# An antibody Fv against a Pseudomonas DUF4123 domain-containing protein

The target was a DUF4123 domain-containing protein from Pseudomonas: MSTKTTGAALKSFYAEPAVWLSHDGRPLHWIENIRLTINNSEVDDELCIQNLQDSDEVIILEGTIFSYQNLSEVMSLERYFKLWQRSLGSVFLGAFIPQAQYEKLSSIIEAAGGQILRSTTNA

The starting VH and VL, each numbered sequentially, were: VH: EVQLVESGAEVKKPGSSVKVSCKASGGSFSKSLISWVRQAPGQGLEWMGRILPLYGITRYAQKFQGRVTITADESTSTAYMELSSLRSEDTAVYYCARLPLSPYRGALDYWGQGTTVTVSS VL: QSALTQPASVSGSLGQSVTISCTGTSSNLGAMYGVSWYQQHPGKAPNLMIYDTNRISGVSNRFSGSKSGNTASLTISGLQAEDEADYYCSSVTILLRLVFGGGTKLTVL

Folding the sequences together gives this model.
Amino acid sequence: MSTKTTGAALKSFYAEPAVWLSHDGRPLHWIENIRLTINNSEVDDELCIQNLQDSDEVIILEGTIFSYQNLSEVMSLERYFKLWQRSLGSVFLGAFIPQAQYEKLSSIIEAAGGQILRSTTNA
Amino acid sequence: EVQLVESGAEVKKPGSSVKVSCKASGGSFSKSLISWVRQAPGQGLEWMGRILPLYGITRYAQKFQGRVTITADESTSTAYMELSSLRSEDTAVYYCARLPLSPYRGALDYWGQGTTVTVSS
Amino acid sequence: QSALTQPASVSGSLGQSVTISCTGTSSNLGAMYGVSWYQQHPGKAPNLMIYDTNRISGVSNRFSGSKSGNTASLTISGLQAEDEADYYCSSVTILLRLVFGGGTKLTVL
Repeated sequence: MSTKTTGAALKSFYAEPAVWLSHDGRPLHWIENIRLTINNSEVDDELCIQNLQDSDEVIILEGTIFSYQNLSEVMSLERYFKLWQRSLGSVFLGAFIPQAQYEKLSSIIEAAGGQILRSTTNA
Repeated sequence: EVQLVESGAEVKKPGSSVKVSCKASGGSFSKSLISWVRQAPGQGLEWMGRILPLYGITRYAQKFQGRVTITADESTSTAYMELSSLRSEDTAVYYCARLPLSPYRGALDYWGQGTTVTVSS
Repeated sequence: QSALTQPASVSGSLGQSVTISCTGTSSNLGAMYGVSWYQQHPGKAPNLMIYDTNRISGVSNRFSGSKSGNTASLTISGLQAEDEADYYCSSVTILLRLVFGGGTKLTVL
């Protein structure tokens, strides 16, 4: 499975403090086994991400992101990157709506690319 | 107390291989990285690579890619570094050193005593 | 070539202060990564002295570390004869690769 993105987006991801640092400035995540293509040429993480042109076409082929806070917590880099990108274009909106309208309004929000945040137990 | 004890000095001929061991005690072997750093006579520290024993994941410096193999045995808390196709410029002291991940410090807090490898024709 | 740049040597007289610099790029020292400092006496393994701005237990308060932008500094005040050694800076990337500076030989005059 692969994720297509741009040099600009990947550079922003690598530079984003919320991805790499906790609130007190200690490291939060690291990456293993990353494989990328840059304009259809396969590269590994030894190439400096900071040298990407903003318009470069990037495909994330492989990667695993780990947490210093819980060494058993692992996620695919592609999945984490997609979640991060989705969070950038979002605003939080709290609303009281009629209970009878919940399904209709939830469907409209999701169709527009939004998320419905319910009161759920975090794991 | 954390200690890293390396195997003894080696004298090798060009073209051969060397395998240095690093036995850890007194700490969490699996929840740290074991790095290998070498130092040629009169020169600086040069990172060769590291292993995360918990998952067996390795990363090598590009200069050594294809010649170095780092492994770990959790049951004995021992890491190994093997360098093949030896040349005279591989003459150096080889250190293992630990980078803890829990809690993370971003630094090599304990070092082995060093293993001298001499490559001579 | 080292990814972290240190001066090859510095010197100072007993009781003086010296500062050893370590300059990197935004990809290693700049935004998010801590720096560590190691002292190495001849024939000995390196010793960790400082990680980020924190001294390791037992390290004299004459040693202090700081970082601004892409440059880290190790300052040694009240120089003593035993401070004569090689000093290395290091940083760890988000891929858990280590990079070392080229080392700085400190001579105490």

Every structure and binding effect here was computed, and none was measured at the bench.

## CDR-L3 and the heavy-chain loops

The first step was the replacement L95Q in VL. Leu95, in CDR-L3, rested against the target's Ile31 and Asp45. With L95Q, predicted binding weakened sharply. The model could not place the variant reliably, so there were no new contacts to inspect. In this starting context, the leucine may have helped to seat the loop.

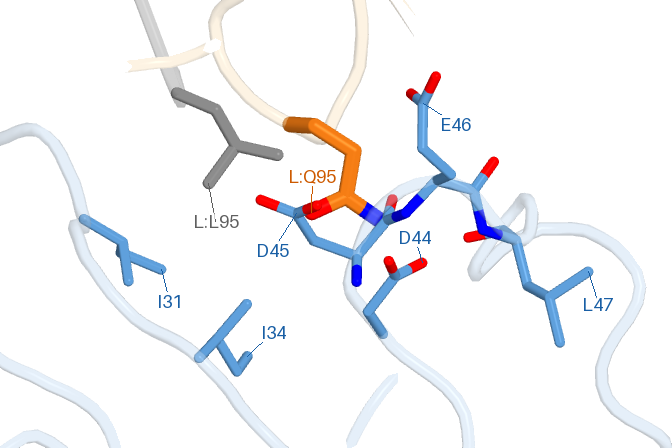
VL L95Q is laid onto the earlier pose near target Ile31 and Asp45, with the old side chain gray, the new one orange and target residues blue. Dashes in these pictures mark polar contacts in a single prediction; the text follows the consensus of the predictions, so the two can differ.

Next came VH R59Q in CDR-H2, where the arginine formed salt bridges with target Glu32 and Asp45. The model said R59Q weakened the interface. The glutamine hydrogen-bonded to Glu32, but the pose shifted and VL Ile94 lost its backbone hydrogen bond with target Ile31. A neutral amide was probably a poor substitute for a positive charge beside these acids.

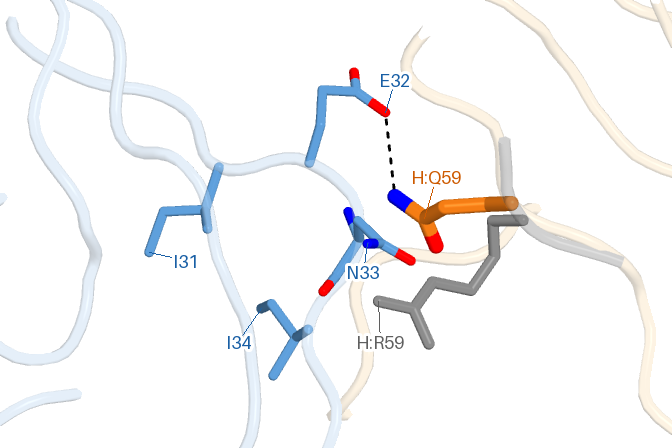
VH R59Q appears near target Glu32 and Asn33, with the old binder laid onto the new pose.

The third step, VH Y104L, changed a CDR-H3 tyrosine that lay against target Pro27 and Tyr68. If the binder took on Y104L, the prediction went, its engagement would be severely impaired. No dependable pose emerged. Perhaps the loop, as it then stood, needed the broad ring to cover that patch.

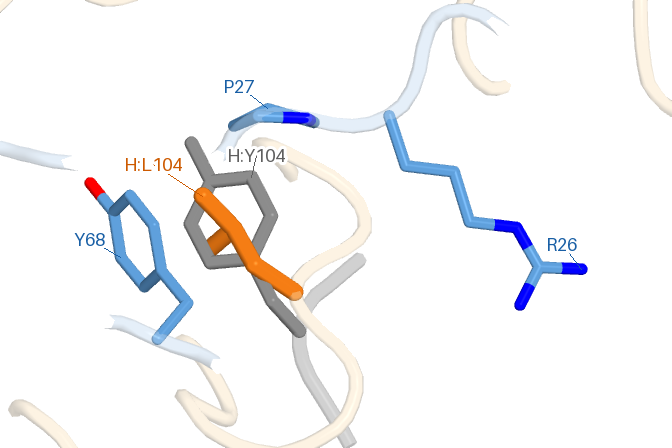
VH Y104L is shown with target Arg26, Pro27 and Tyr68.

Still working from the start, the fourth step combined VH R59V with VL L95M and L96V. Arg59 paired with target Glu32 and Asp45, Leu95 touched Ile31 and Asp45, and Leu96 touched Trp30 and Tyr68. As for this trio, predicted binding suffered badly. Again the model found no convincing placement. Lost charge and altered packing were both plausible causes, and no single replacement could be blamed.

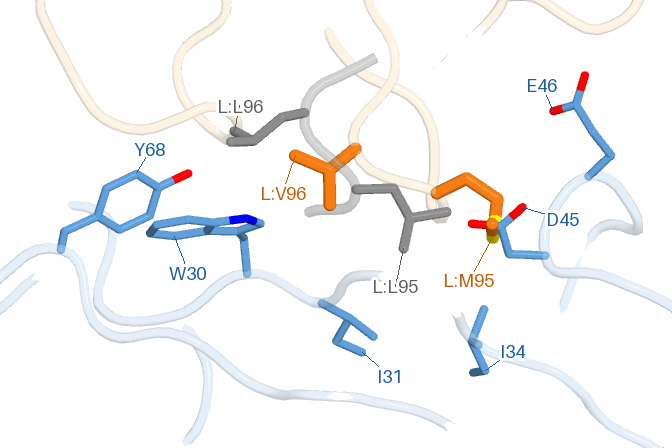
VL L95M and L96V are laid onto the earlier pose near target Trp30, Ile31, Asp45 and Tyr68.

## The margins of the binding site

The fifth step joined VH G56D, in CDR-H2, to VL N28D and G30V, in CDR-L1. None of the old residues kept a steady hold on the target. With these replacements, predicted binding improved, and the variant became the current lead.

VL Asp28 only grazed target Ala15, the other new side chains made no lasting contact, and VH Tyr55 picked up target Asn122. Those contacts explained little. Replacing flexible glycines might have steadied the loops, but the replacements were never tested separately.

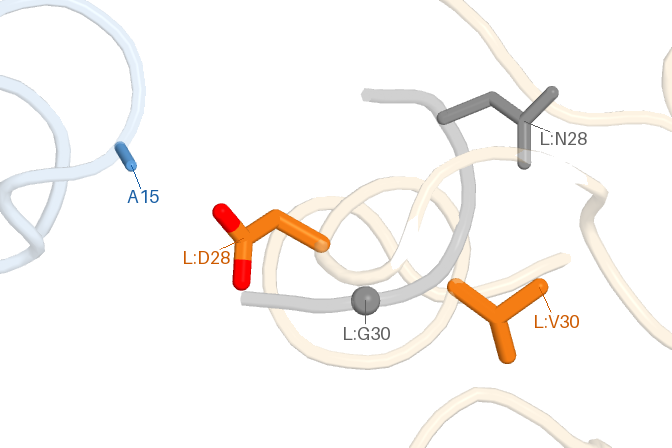
VL N28D and G30V appear with target Ala15, with the old binder laid onto the new pose.

Then came VH L33A in CDR-H1, at a leucine that likewise had no regular target contact. The model said L33A greatly weakened the interface. The alanine did not engage the target either, but the pose moved: VH Arg59 lost its packing against target Asp45, and VH Leu101 left Trp30, although other contacts formed. The leucine's bulk probably supported the neighboring loops.

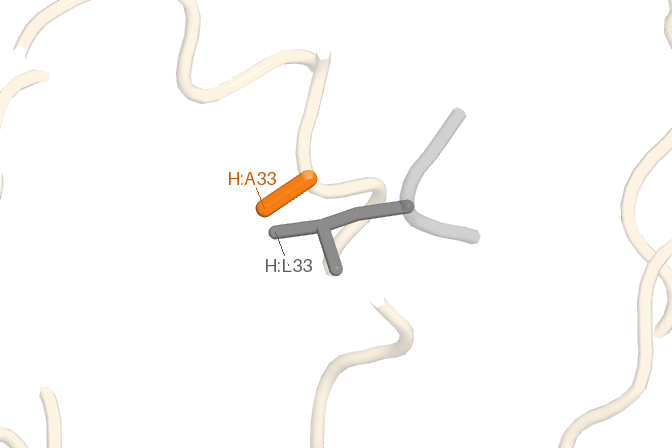
VH L33A is shown with no target residue close enough to draw.

## Around the target's Trp30 to Ile34 stretch

The seventh step brought VL L95Q to the current lead, where Leu95 still touched target Ile31 and Asp45. If this binder took on L95Q, its engagement was predicted to be enhanced, and the replacement was carried forward.

The glutamine now leaned on target Ile34, and its polar amide may have suited the acidic loop nearby. Notice that this same replacement had been very costly at the start. The two backgrounds differed only by the fifth step's replacements, so its effect evidently depended on them, though the contacts did not reveal how.

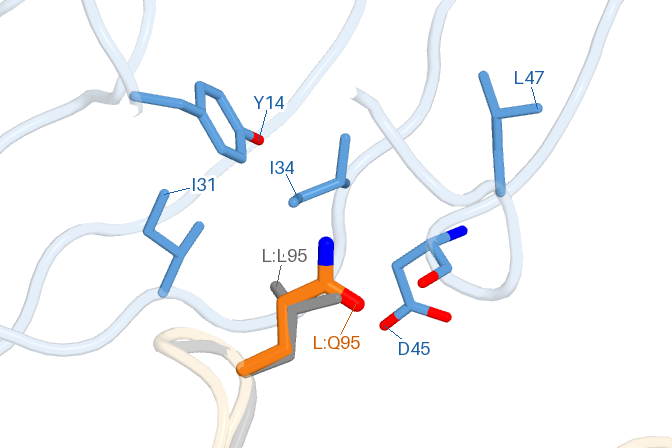
VL L95Q is shown among target Ile31, Ile34, Asp45 and Leu47.

The eighth step was VH I57R in CDR-H2, where isoleucine sat against target Glu32 and Phe66. On the matter of I57R, predicted binding suffered. The arginine touched the same residues without forming a salt bridge, leaving the cause unclear. With VH Arg50 and Arg59 already nearby, more positive charge may have offered less than a compact hydrophobic side chain did.

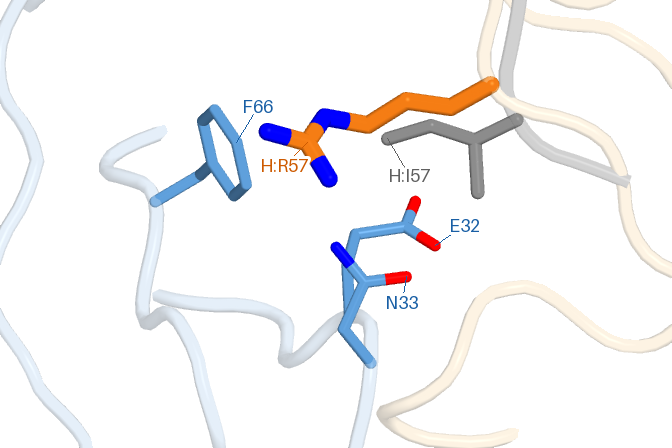
VH I57R is shown beside target Glu32, Asn33 and Phe66.

The ninth step, VL L96N, returned to CDR-L3, where the current lead's leucine rested on target Trp30. With L96N, predicted binding fell steeply. The asparagine still met Trp30 and even hydrogen-bonded to target Tyr68. Burying an amide means stripping away its water, and the new bond probably did not repay that cost.

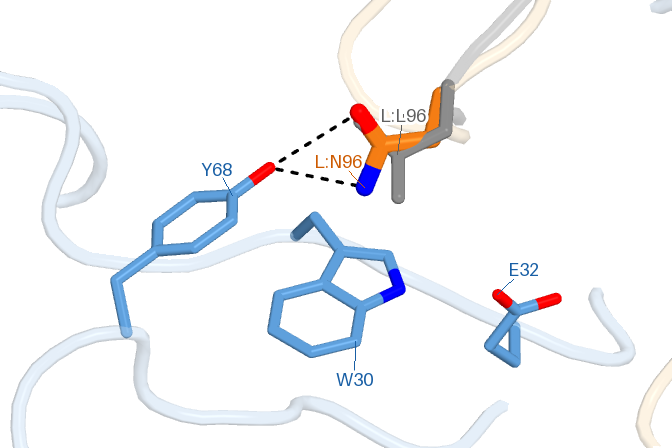
VL L96N is shown with target Trp30, Glu32 and Tyr68.

The same leucine over Trp30 then became alanine, in VL L96A. The model said this weakened the interface, though by less than asparagine had. Alanine kept the Trp30 contact, while VL Gln95 lost target Ile34. Together, these steps suggested that the position favored both nonpolar character and some bulk. Leu96 stayed.

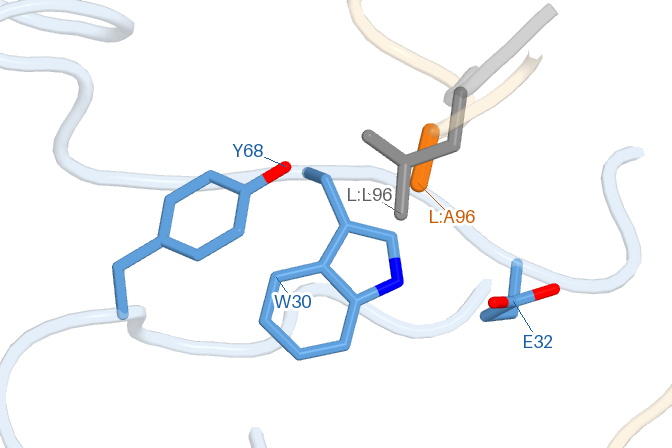
VL L96A is shown with target Trp30, Glu32 and Tyr68.

## The target's Pro27 and Tyr68 patch

The eleventh step was VH G106V, at a CDR-H3 glycine with no consistent target contact. If the binder took on G106V, its engagement was expected to improve, and this variant became the current lead.

The valine settled against target Pro27 and Tyr68, while VH Tyr104 moved from those residues to Arg26. VH Pro103 also reached target Tyr68, and VH Tyr55 reached Trp30. A small branched side chain likely supplied nonpolar packing where glycine had none to give.

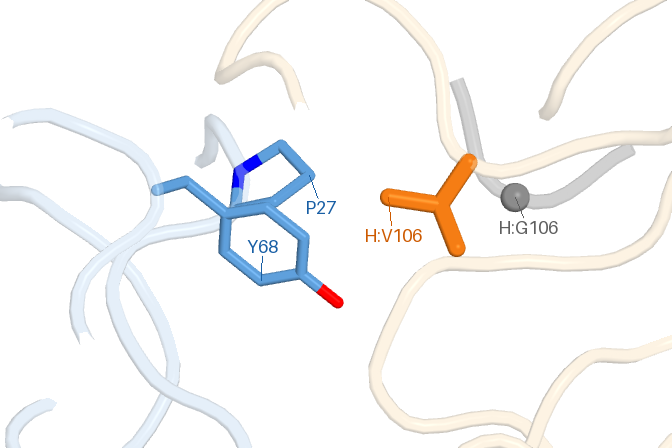
VH G106V is shown beside target Pro27 and Tyr68.

Next was VL Y33K in CDR-L1. This tyrosine touched target Leu21, Pro27 and Tyr68, and hydrogen-bonded to Tyr68 and the backbone of His29. As for Y33K, computed binding suffered. Lysine kept Pro27 and the backbone bond but gave up Leu21 and Tyr68, and neighboring VL Leu29 and Met32 lost contacts too. A slender, charged chain apparently could not fill the ring's place.

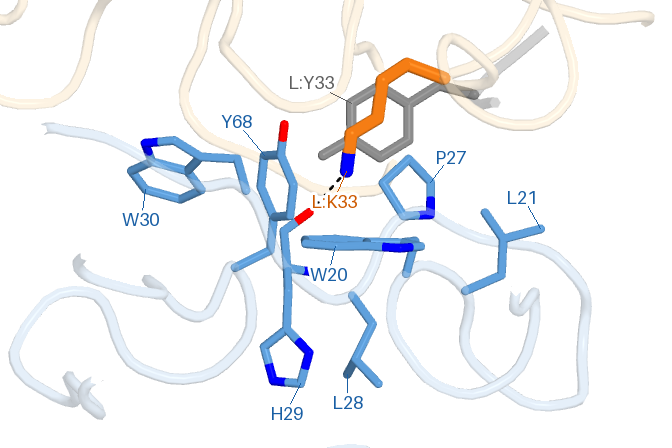
VL Y33K is shown among target Leu21, Pro27, His29 and Tyr68.

The thirteenth step combined VH L101N and V106Y with VL R97H. Leu101 lay on target Trp30 and Leu71, Val106 covered Pro27 and Tyr68, and Arg97 formed a salt bridge with Glu46. With these replacements, predicted binding weakened greatly. Neither VH Asn101 nor VL His97 held a steady contact, and VH Tyr106 kept only Pro27. Lost hydrophobic packing and the missing salt bridge could both have contributed, in unknown shares.

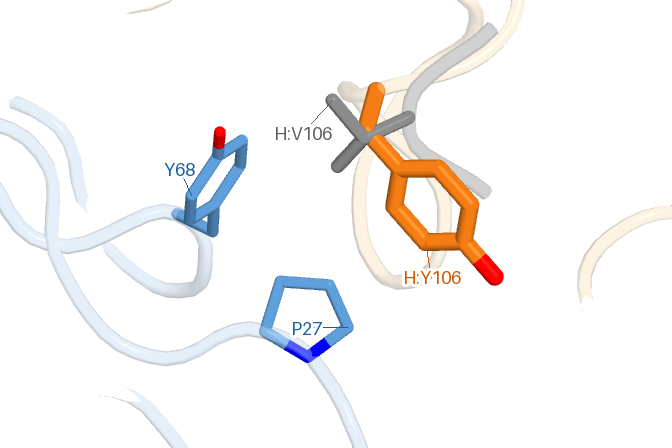
VH V106Y is shown beside target Pro27 and Tyr68.

The fourteenth step brought together VH P103E and Y104N with VL A31F. Pro103 touched target Tyr68, Tyr104 touched Arg26, and Ala31, in CDR-L1, had no regular partner. The model said the interface remained about as strong, and the current lead stayed in place.

VH Asn104 still met Arg26, while VH Glu103 and VL Phe31 made no lasting contact. Tyr104 may have mattered less than in the third step because Val106 now covered its former patch, although offsetting effects could not be excluded.

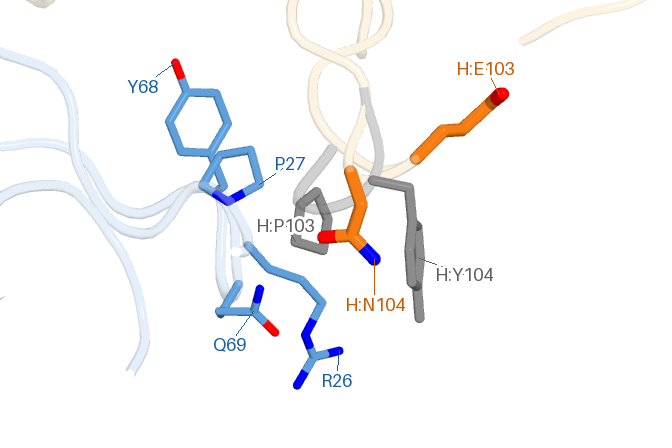
VH Y104N and P103E are shown near target Arg26, Pro27 and Tyr68.

## The interface as a whole

The best design came from the eleventh step and carried VH G56D and G106V with VL N28D, G30V and L95Q. It was predicted to bind far better than the start, with a confidently modelled interface.

Its sequence was: VH: EVQLVESGAEVKKPGSSVKVSCKASGGSFSKSLISWVRQAPGQGLEWMGRILPLYDITRYAQKFQGRVTITADESTSTAYMELSSLRSEDTAVYYCARLPLSPYRVALDYWGQGTTVTVSS VL: QSALTQPASVSGSLGQSVTISCTGTSSDLVAMYGVSWYQQHPGKAPNLMIYDTNRISGVSNRFSGSKSGNTASLTISGLQAEDEADYYCSSVTIQLRLVFGGGTKLTVL

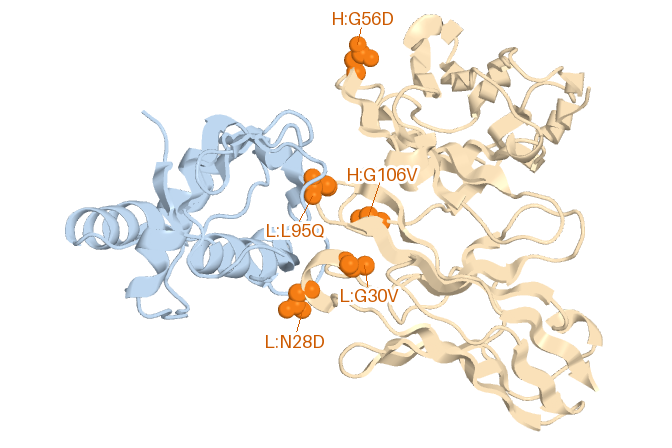
The whole complex shows the target in pale blue and the binder in pale orange, with side chains that differ from the start as orange spheres.

So what did this target want? The predictions favored nonpolar side chains over its Trp30, Leu71, Pro27 and Tyr68, supplied by VL Leu96 and by VH Leu101 and Val106. They preferred tyrosine to lysine at VL position 33, where it both packed and hydrogen-bonded. In the best design, VH Tyr55 and VL Ile94 also combined packing with bonds to the target's backbone.

Opposite the target's acidic Glu32, Asp45 and Glu46, the favored design placed VH Arg50, VH Arg59 and VL Arg97, though only Arg59 was tested alone. Glutamine at VL position 95 was favored only once the CDR-H2 and CDR-L1 replacements were present.

The predictions argued against neutralizing VH Arg59, adding arginine at VH position 57, making VL Leu96 small or polar, or exchanging VH Tyr104 for leucine while it still covered Pro27 and Tyr68. They also discouraged trimming VH Leu33, which mattered even without a steady target contact.